A histidine lies among the strands of the head decoration protein from an unclassified Flavobacterium, with two arginines and several small or hydrophobic side chains nearby. This site was the target for a 112-residue nanobody, the binder.

Target sequence, possibly one domain of the protein: MSRIIGSFYMKKTEDGNLQGEYTNNEQFTVSTENSVLLVAGPEPYLGEYATTWREPDKVMHARLIVSAISAKDTNTYAKYKLVWSDLNNVPIYEGEAILAEGLLIGHFVSLP

Starting nanobody: EVQLVESGGGLVQAGGSLRLSCVASGITVSTAWLAWYRQPPGNERDWVATIIKRYTDYADSVKGRFTVSRDNAKNTLYLQMNSLEPEDTATYYCWDIFGDIWGQGTLVTVSS

Here is the predicted structure of the unmutated complex.
């Protein structure tokens, strides 16, 4: 199984974009990811983004959708769901995050 | 039908400047996610620059020398190339990322 598993943080910038860093089980260093807001959601981190990150030999372009995971018995959104999709809208990574210290902090895994 | 047509390539001495144009039809340049790539002779296409809204990003090899911009009235994407080096010799392409449409390219040759 050649699944990619990693962790990230993202910070919302003043223009509504996300700037973050990530690493994964196949790299020894930390890499950047930049997401440009396309469609704002109802709360600051929620929405659809055009996202880009660098891999050793290429730049990657994808859609990122950030949504809330609702708890059935509370009014709070304890977790965020993230789905990265390729340019044909096929999901390629998914993850979950919490909002802590003004950062979206979470994990991601590759999808088959 | 989406079409992208590059122009402005040519022969230039090292240290010189060129401005490339990518005239678009079928999409609106002001809202599109667009990129410049280049293909050196005998090599694969390499990423040069990306623009979406106010976000721009550049390959390390061109940062500080190349500038991407738009003219919305002419529906045109530009690449201003300064301080050209022989290593910049390539065919330059513009790419509509969401539409996955490439132009036919314009050749830039930088002589030493």
């Amino acid at each position: 199984m050649s699944r990619i598993i990693g962790s990230f943080y993202m910070k919302k910038t003043e223009d509504g974009n996300l700037q973050g860093e990530y690493t994964n089980n196949e790299q020894f260093t930390v890499s950047t990811e930049n997401s440009v807001l396309l469609v704002a959601g109802p709360e600051p981190y929620l929405g659809e983004y055009a996202t880009t990150w660098r891999e050793p030999d290429k730049v990657m372009h994808a859609r990122l959708i950030v949504s809330a995971i609702s708890a059935k018995d509370t009014n709070t959104y304890a977790k965020y769901k993230l789905v990265w999709s390729d340019l044909n809208n096929v999901p390629i990574y998914e993850g979950e995050a919490i909002l802590a210290e003004g950062l979206l902090i979470g994990h991601f895994v590759s999808l088959p | 039908e989406v079409q992208l047509v590059e122009s402005g390539g040519g022969l230039v001495q090292a240290g010189g400047s060129l401005r490339l144009s990518c005239v678009a039809s079928g999409i609106t340049v002001s809202t599109a996610w667009l990129a410049w790539y280049r293909q050196p002779p005998g090599n694969e296409r390499d990423w040069v620059a990306t623009i979406i809204k106010r976000y721009t990003d550049y390959a390390d090899s061109v940062k500080g020398r190349f500038t991407v911009s738009r003219d919305n009235a002419k529906n045109t994407l530009y690449l201003q190339m300064n301080s050209l080096e022989p290593e910049d010799t390539a065919t330059y392409y513009c790419w509509d990322i969401f539409g996955d449409i490439w132009g036919q390219g314009t050749l830039v040759t930088v002589s030493s």

The structures were predicted, and every gain or loss in binding came from a computer model's assessment of them, not from measurement. Residues are numbered sequentially along each chain, without an antibody numbering scheme. Each candidate was built from, and compared with, the best design so far, called the baseline. All changes were in the binder.

## Candidate 1: Y55W/F98D

Binder Tyr55, in CDR2, lay against target Asn34, Val36 and Thr52, while Phe98, in CDR3, touched target Leu38 and Arg63. The candidate was superior by the score and became the baseline. Trp55 kept the same partners, and Asp98 traded packing for a salt bridge with Arg63. The larger ring may have covered its patch better, but the two effects could not be separated.

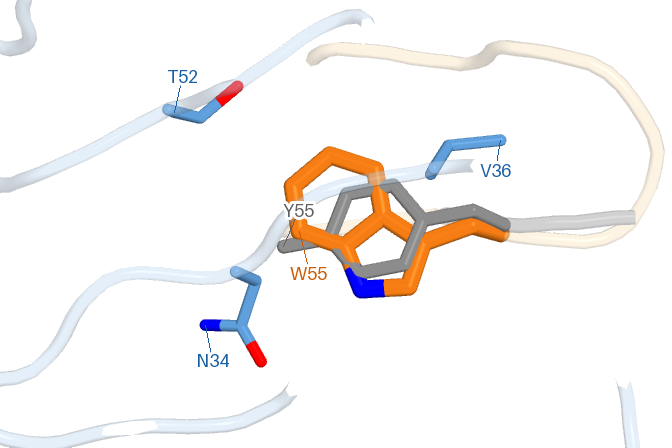
Y55W beside target Asn34, Val36 and Thr52, with the old side chain gray, the new one orange and target residues blue. Throughout, dashed lines are the polar contacts of just the one model drawn; the text counts only contacts that most of the models share.

## Candidate 2: T50S/K53I

In CDR2, Thr50 hydrogen-bonded to target His61, and Lys53 touched target Val36 and hydrogen-bonded to the backbone of Leu37. The calculation strongly disfavored the pair, and no reliable binding pose emerged. Isoleucine has no side-chain hydrogen-bond donor, and serine may hold its hydroxyl less firmly in place than threonine.

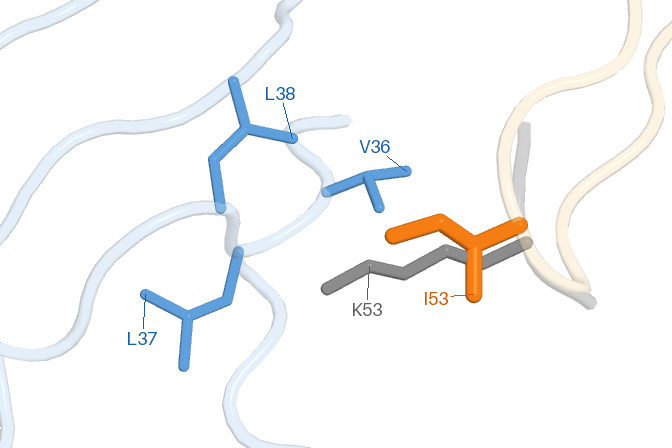
K53I with target Val36, Leu37 and Leu38.

## Candidate 3: W33F/I52V/I97V

Trp33, in CDR1, contacted target Ala50, His61, Ala62 and Leu87. Ile52, in CDR2, touched target Val36, and Ile97, in CDR3, touched His61 and Leu87. Favored by the calculation, all three changes entered the baseline.

Phe33 retained Ala50 and His61, Val52 added Ala50, and Val97 kept only His61. Binder Tyr37, Thr50 and Trp95 now also packed against His61. Trimming three hydrophobic side chains together may have let their neighbors close around the histidine.

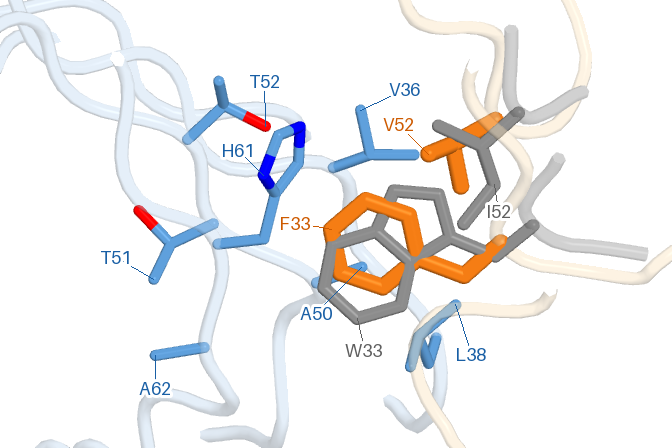
W33F and I52V with target Val36, Leu38, Ala50, Thr51, Thr52, His61 and Ala62.

## Candidate 4: Y58N/W95P/D98M

The backbone of Tyr58, in CDR2, hydrogen-bonded to target Arg54. In CDR3, Trp95 rested on target His61 and Leu87, and Asp98 paired with Arg63. This candidate was far inferior by the score and could not be placed with confidence. Proline removed a broad ring and may have distorted the base of CDR3, although the other changes could have contributed.

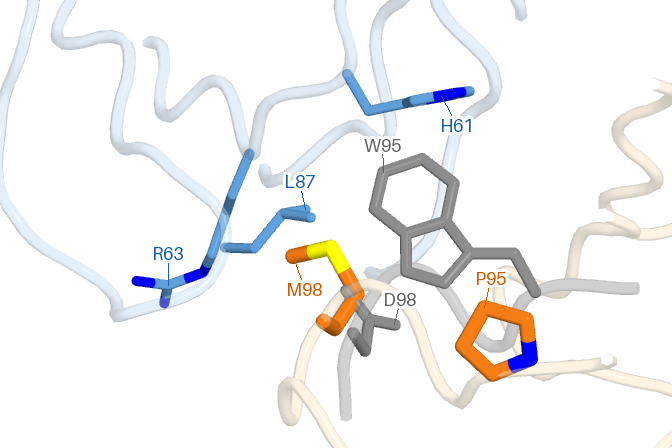
D98M and W95P near target His61, Arg63 and Leu87.

## Candidate 5: F33Y/D100L

Binder Phe33 sat against target Ala50 and His61, and Asp100, in CDR3, against Leu87. The result was inferior by the score, so the baseline stood.

Tyr33 kept its packing and added hydrogen bonds to target His61 and the Thr51 backbone, while Leu100 and Val97 both touched Leu87. However, binder Tyr37 and Thr50 lost their contacts with His61, including the threonine's hydrogen bond. The new bonds apparently did not repay the loss of the existing arrangement.

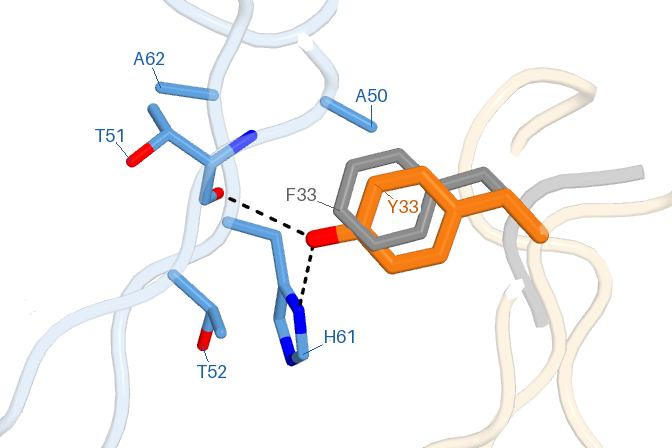
F33Y with target Ala50, Thr51, Thr52, His61 and Ala62.

## Candidate 6: W95Y/V97I

Both binder residues packed against target His61, with Trp95 also reaching Leu87. The calculation disfavored their replacement by a wide margin. Ile97 still met His61, but Tyr95 only grazed Leu87, and binder Tyr37 and Thr50 no longer packed on the histidine. Since earlier baselines had accommodated Ile97, the smaller ring at 95 was the likelier cause.

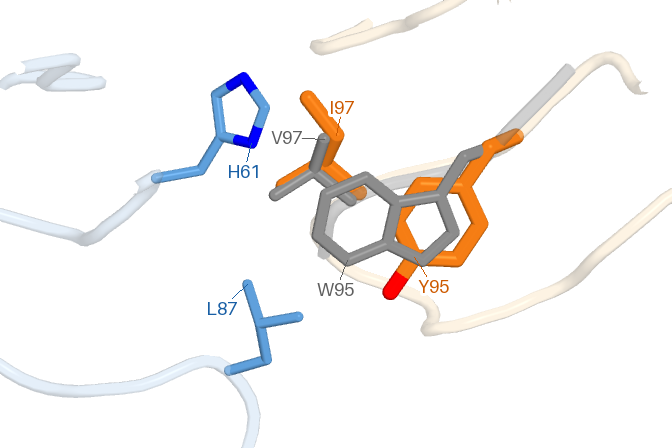
V97I and W95Y beside target His61 and Leu87.

## Candidate 7: T50Q/V97S

Binder Thr50 both packed against and hydrogen-bonded to target His61, which Val97 also touched. The candidate proved greatly inferior by the score, with no dependable pose. Glutamine may have been too long for the threonine's place, and serine offered little nonpolar surface to the ring.

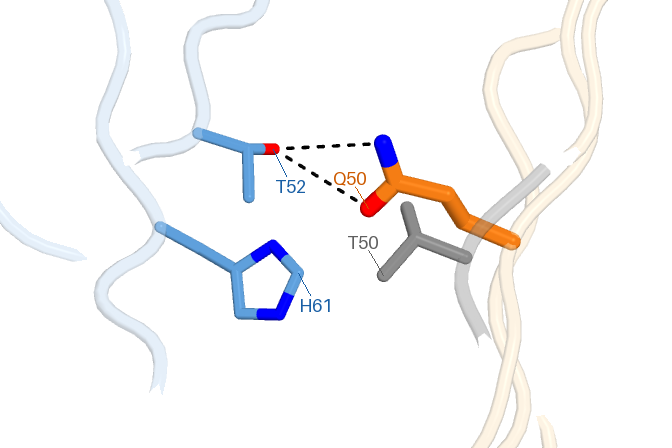
T50Q near target Thr52 and His61.

## Candidate 8: V52F/V97I

Binder Val52 touched target Val36 and Ala50, and Val97 touched His61. Enlarging both was heavily disfavored by the calculation and left the pose uncertain. Isoleucine had fitted at both positions before, which suggested that a rigid phenyl ring at 52 was too bulky.

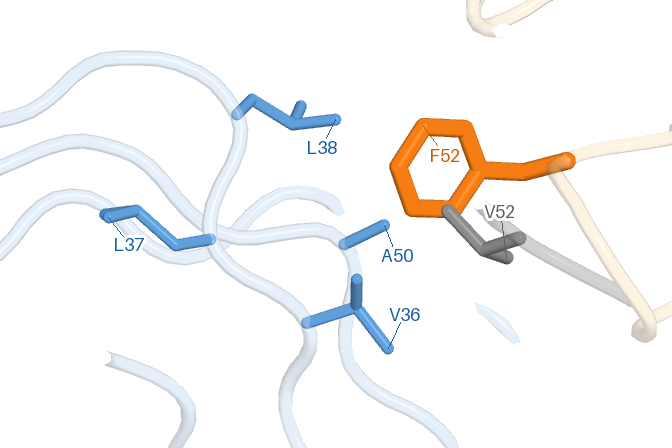
V52F with target Val36, Leu37, Leu38 and Ala50.

## Candidate 9: F33N/Y58T

Binder Phe33 covered target Ala50 and His61, while Tyr58 bonded through its backbone to target Arg54. By the score, this pair was much inferior, and no convincing complex was predicted. Asparagine probably could not replace the aromatic packing. Threonine could in principle make the same backbone bond, so the contacts did not explain any cost at 58.

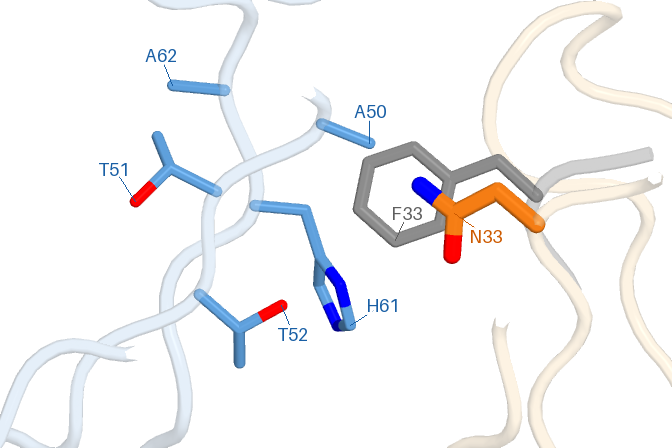
F33N among target Ala50, Thr51, Thr52, His61 and Ala62.

## Candidate 10: F33H/Y58R/D98S

The same two binder residues were changed along with Asp98, the partner of target Arg63. The calculation again strongly disfavored the candidate, which lacked a trustworthy pose. Histidine was a more polar ring than phenylalanine, Arg58 brought positive charge near target Arg54, and Ser98 offered neither charge nor much packing. Any of these might have mattered.

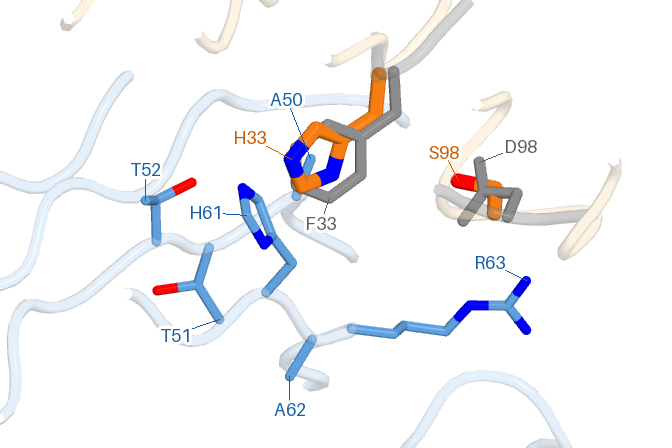
F33H and D98S with target Ala50, Thr51, Thr52, His61, Ala62 and Arg63.

## Candidate 11: F33R/D57G/D100I

Binder Phe33 contacted target Ala50 and His61, Asp57 in CDR2 formed a salt bridge with target Arg54, and Asp100 touched Leu87. The combination was far inferior by the score, and its placement was unresolved. Adding an arginine and removing two acids made the binder more positive, probably a poor match for a site bearing two arginines.

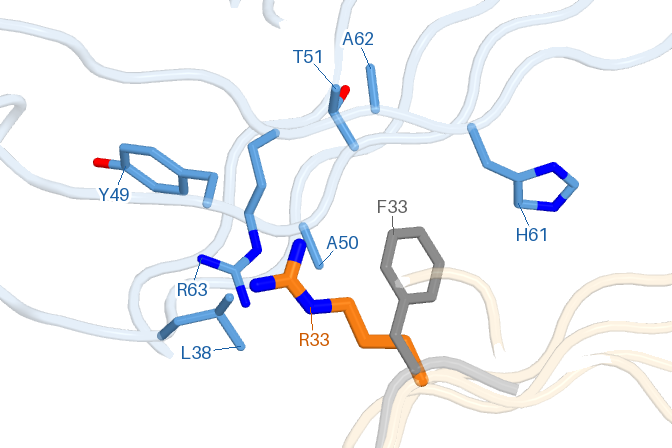
F33R, laid onto the earlier design's pose, with target Leu38, Tyr49, Ala50, Thr51, His61, Ala62 and Arg63.

## Candidate 12: V52T/V97A/D98N

Binder Val52 lay on target Val36 and Ala50, Val97 lay on His61, and Asp98 paired with Arg63. These modest chemical changes were sharply disfavored by the calculation, and no firm pose remained. Thr52 introduced a hydroxyl at a nonpolar contact, Ala97 shortened a packing group, and Asn98 removed the charge. Their costs may have accumulated.

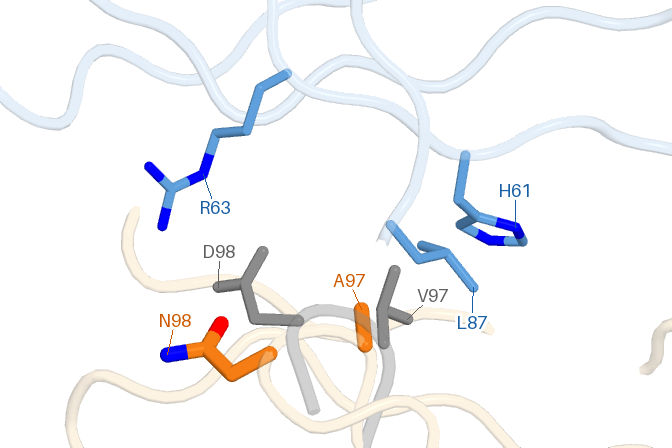
D98N and V97A, laid onto the earlier design's pose, near target His61, Arg63 and Leu87.

## Candidate 13: F33Q/W95L

Both binder rings touched target His61, with Phe33 extending to Ala50 and Trp95 to Leu87. The candidate was markedly inferior by the score and had no credible pose. Losing two aromatic surfaces at once probably removed much of the histidine's enclosure.

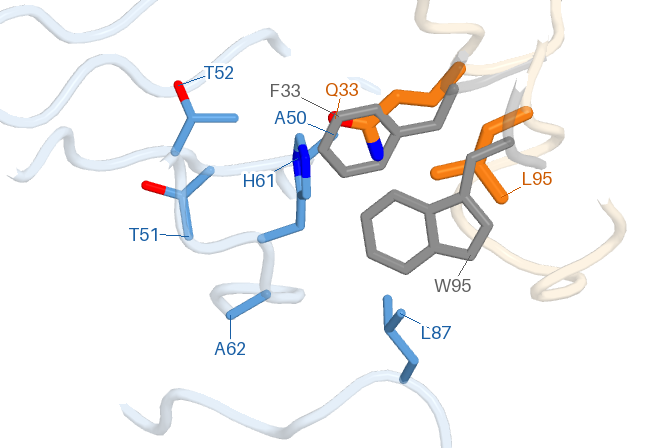
F33Q and W95L with target Ala50, Thr51, Thr52, His61, Ala62 and Leu87.

## Candidate 14: R54S/D98F

The binder's own Arg54, in CDR2, made no stable contact with the target, whereas Asp98 formed its salt bridge with target Arg63. The calculation strongly favored this candidate, and it became the baseline.

Ser54 likewise had no lasting partner, but the restored Phe98 packed against target Leu38, Ala50, Ala62 and Arg63, a broader patch than it had covered at the start. Burying this surface may have been worth more than the salt bridge. Removing the binder's arginine might also have eased charge repulsion, and neither change was tested alone.

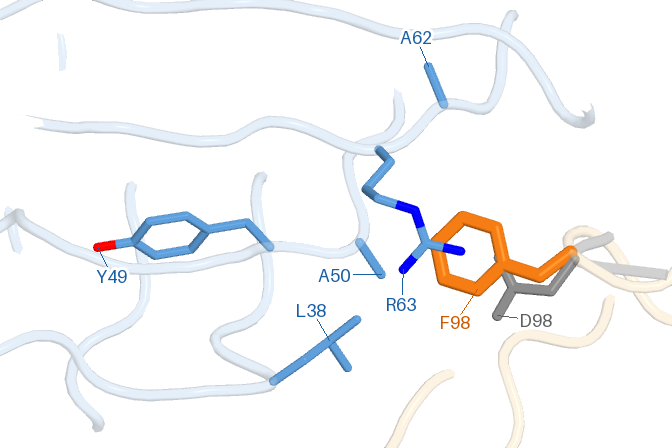
D98F with target Leu38, Tyr49, Ala50, Ala62 and Arg63.

## Candidate 15: F33W/T50I/Y58N

Binder Phe33 touched target Ala50 and His61, Thr50 packed against and bonded to His61, and the Tyr58 backbone bonded to target Arg54. Far inferior by the score, the candidate yielded no reliable pose. Tryptophan had been tolerated at 33 earlier, so losing the Thr50 hydroxyl or the Tyr58 ring seemed the likelier explanation.

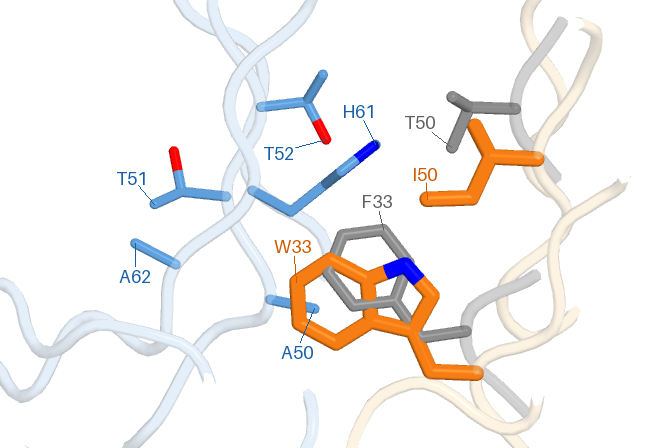
F33W and T50I near target Ala50, Thr51, Thr52, His61 and Ala62.

## Candidate 16: V52A/D57N

Binder Val52 rested on target Val36, and Asp57 paired with target Arg54. The calculation heavily disfavored these changes, leaving the binding geometry in doubt. Alanine probably fell short of Val36, and neutral asparagine could not preserve the salt bridge.

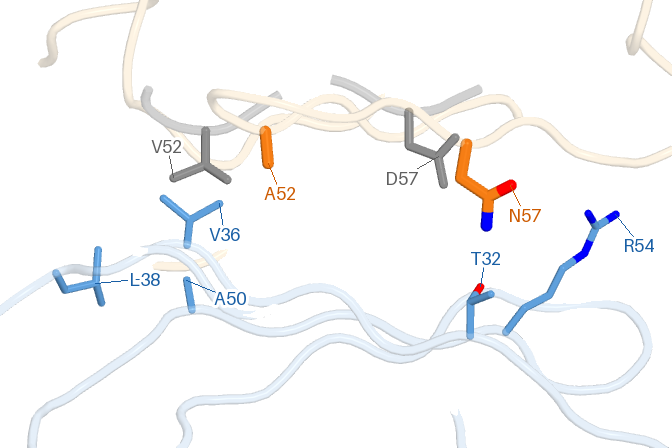
V52A and D57N with target Thr32, Val36, Leu38, Ala50 and Arg54.

## The resulting design

Candidate 14 was the best overall, with a confidently predicted interface, and was far superior to the start by the score. It carried W33F/I52V/R54S/Y55W/I97V, position 98 having returned to phenylalanine.

Final nanobody: EVQLVESGGGLVQAGGSLRLSCVASGITVSTAFLAWYRQPPGNERDWVATIVKSWTDYADSVKGRFTVSRDNAKNTLYLQMNSLEPEDTATYYCWDVFGDIWGQGTLVTVSS

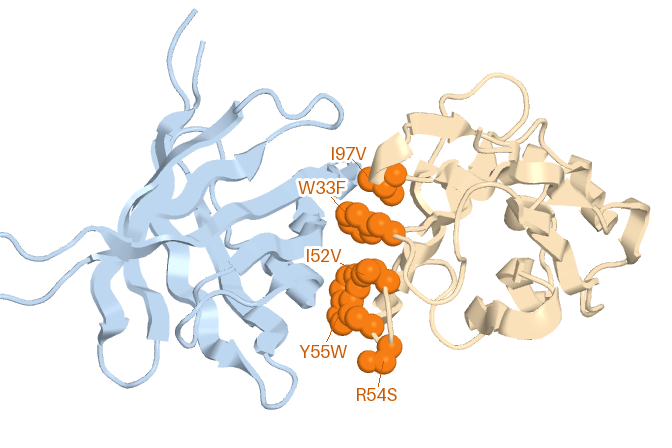
The whole final complex, with the target pale blue, the binder pale orange and side chains that differ from the start as orange spheres.

The predictions favored enclosing target His61 with binder Phe33, Tyr37, Trp95 and Val97, while Thr50 supplied a short hydrogen-bonding side chain. Trp95 and Asp100 also met target Leu87. Beside this core, they favored a compact branched hydrophobe at binder position 52 against target Val36, a broad ring at 55 over Asn34, Val36 and Thr52, and phenylalanine at 98 across Leu38, Ala50, Ala62 and Arg63.

Target Arg54 was met by acids at binder positions 57 and 60, the Tyr58 backbone and the ring of Trp47, which also touched target Val59. Binder Lys53 bonded to the backbone of target Leu37.

Because changes came in groups, the individual preferences remained inferences. With that limit, the predictions argued against polar replacements at binder position 33, smaller residues at 95, a ring or a very small or polar group at 52, anything smaller than valine at 97, and loss of Thr50, Lys53, Asp57 or Tyr58. They favored close packing around the histidine over extra hydrogen bonds that disturbed it.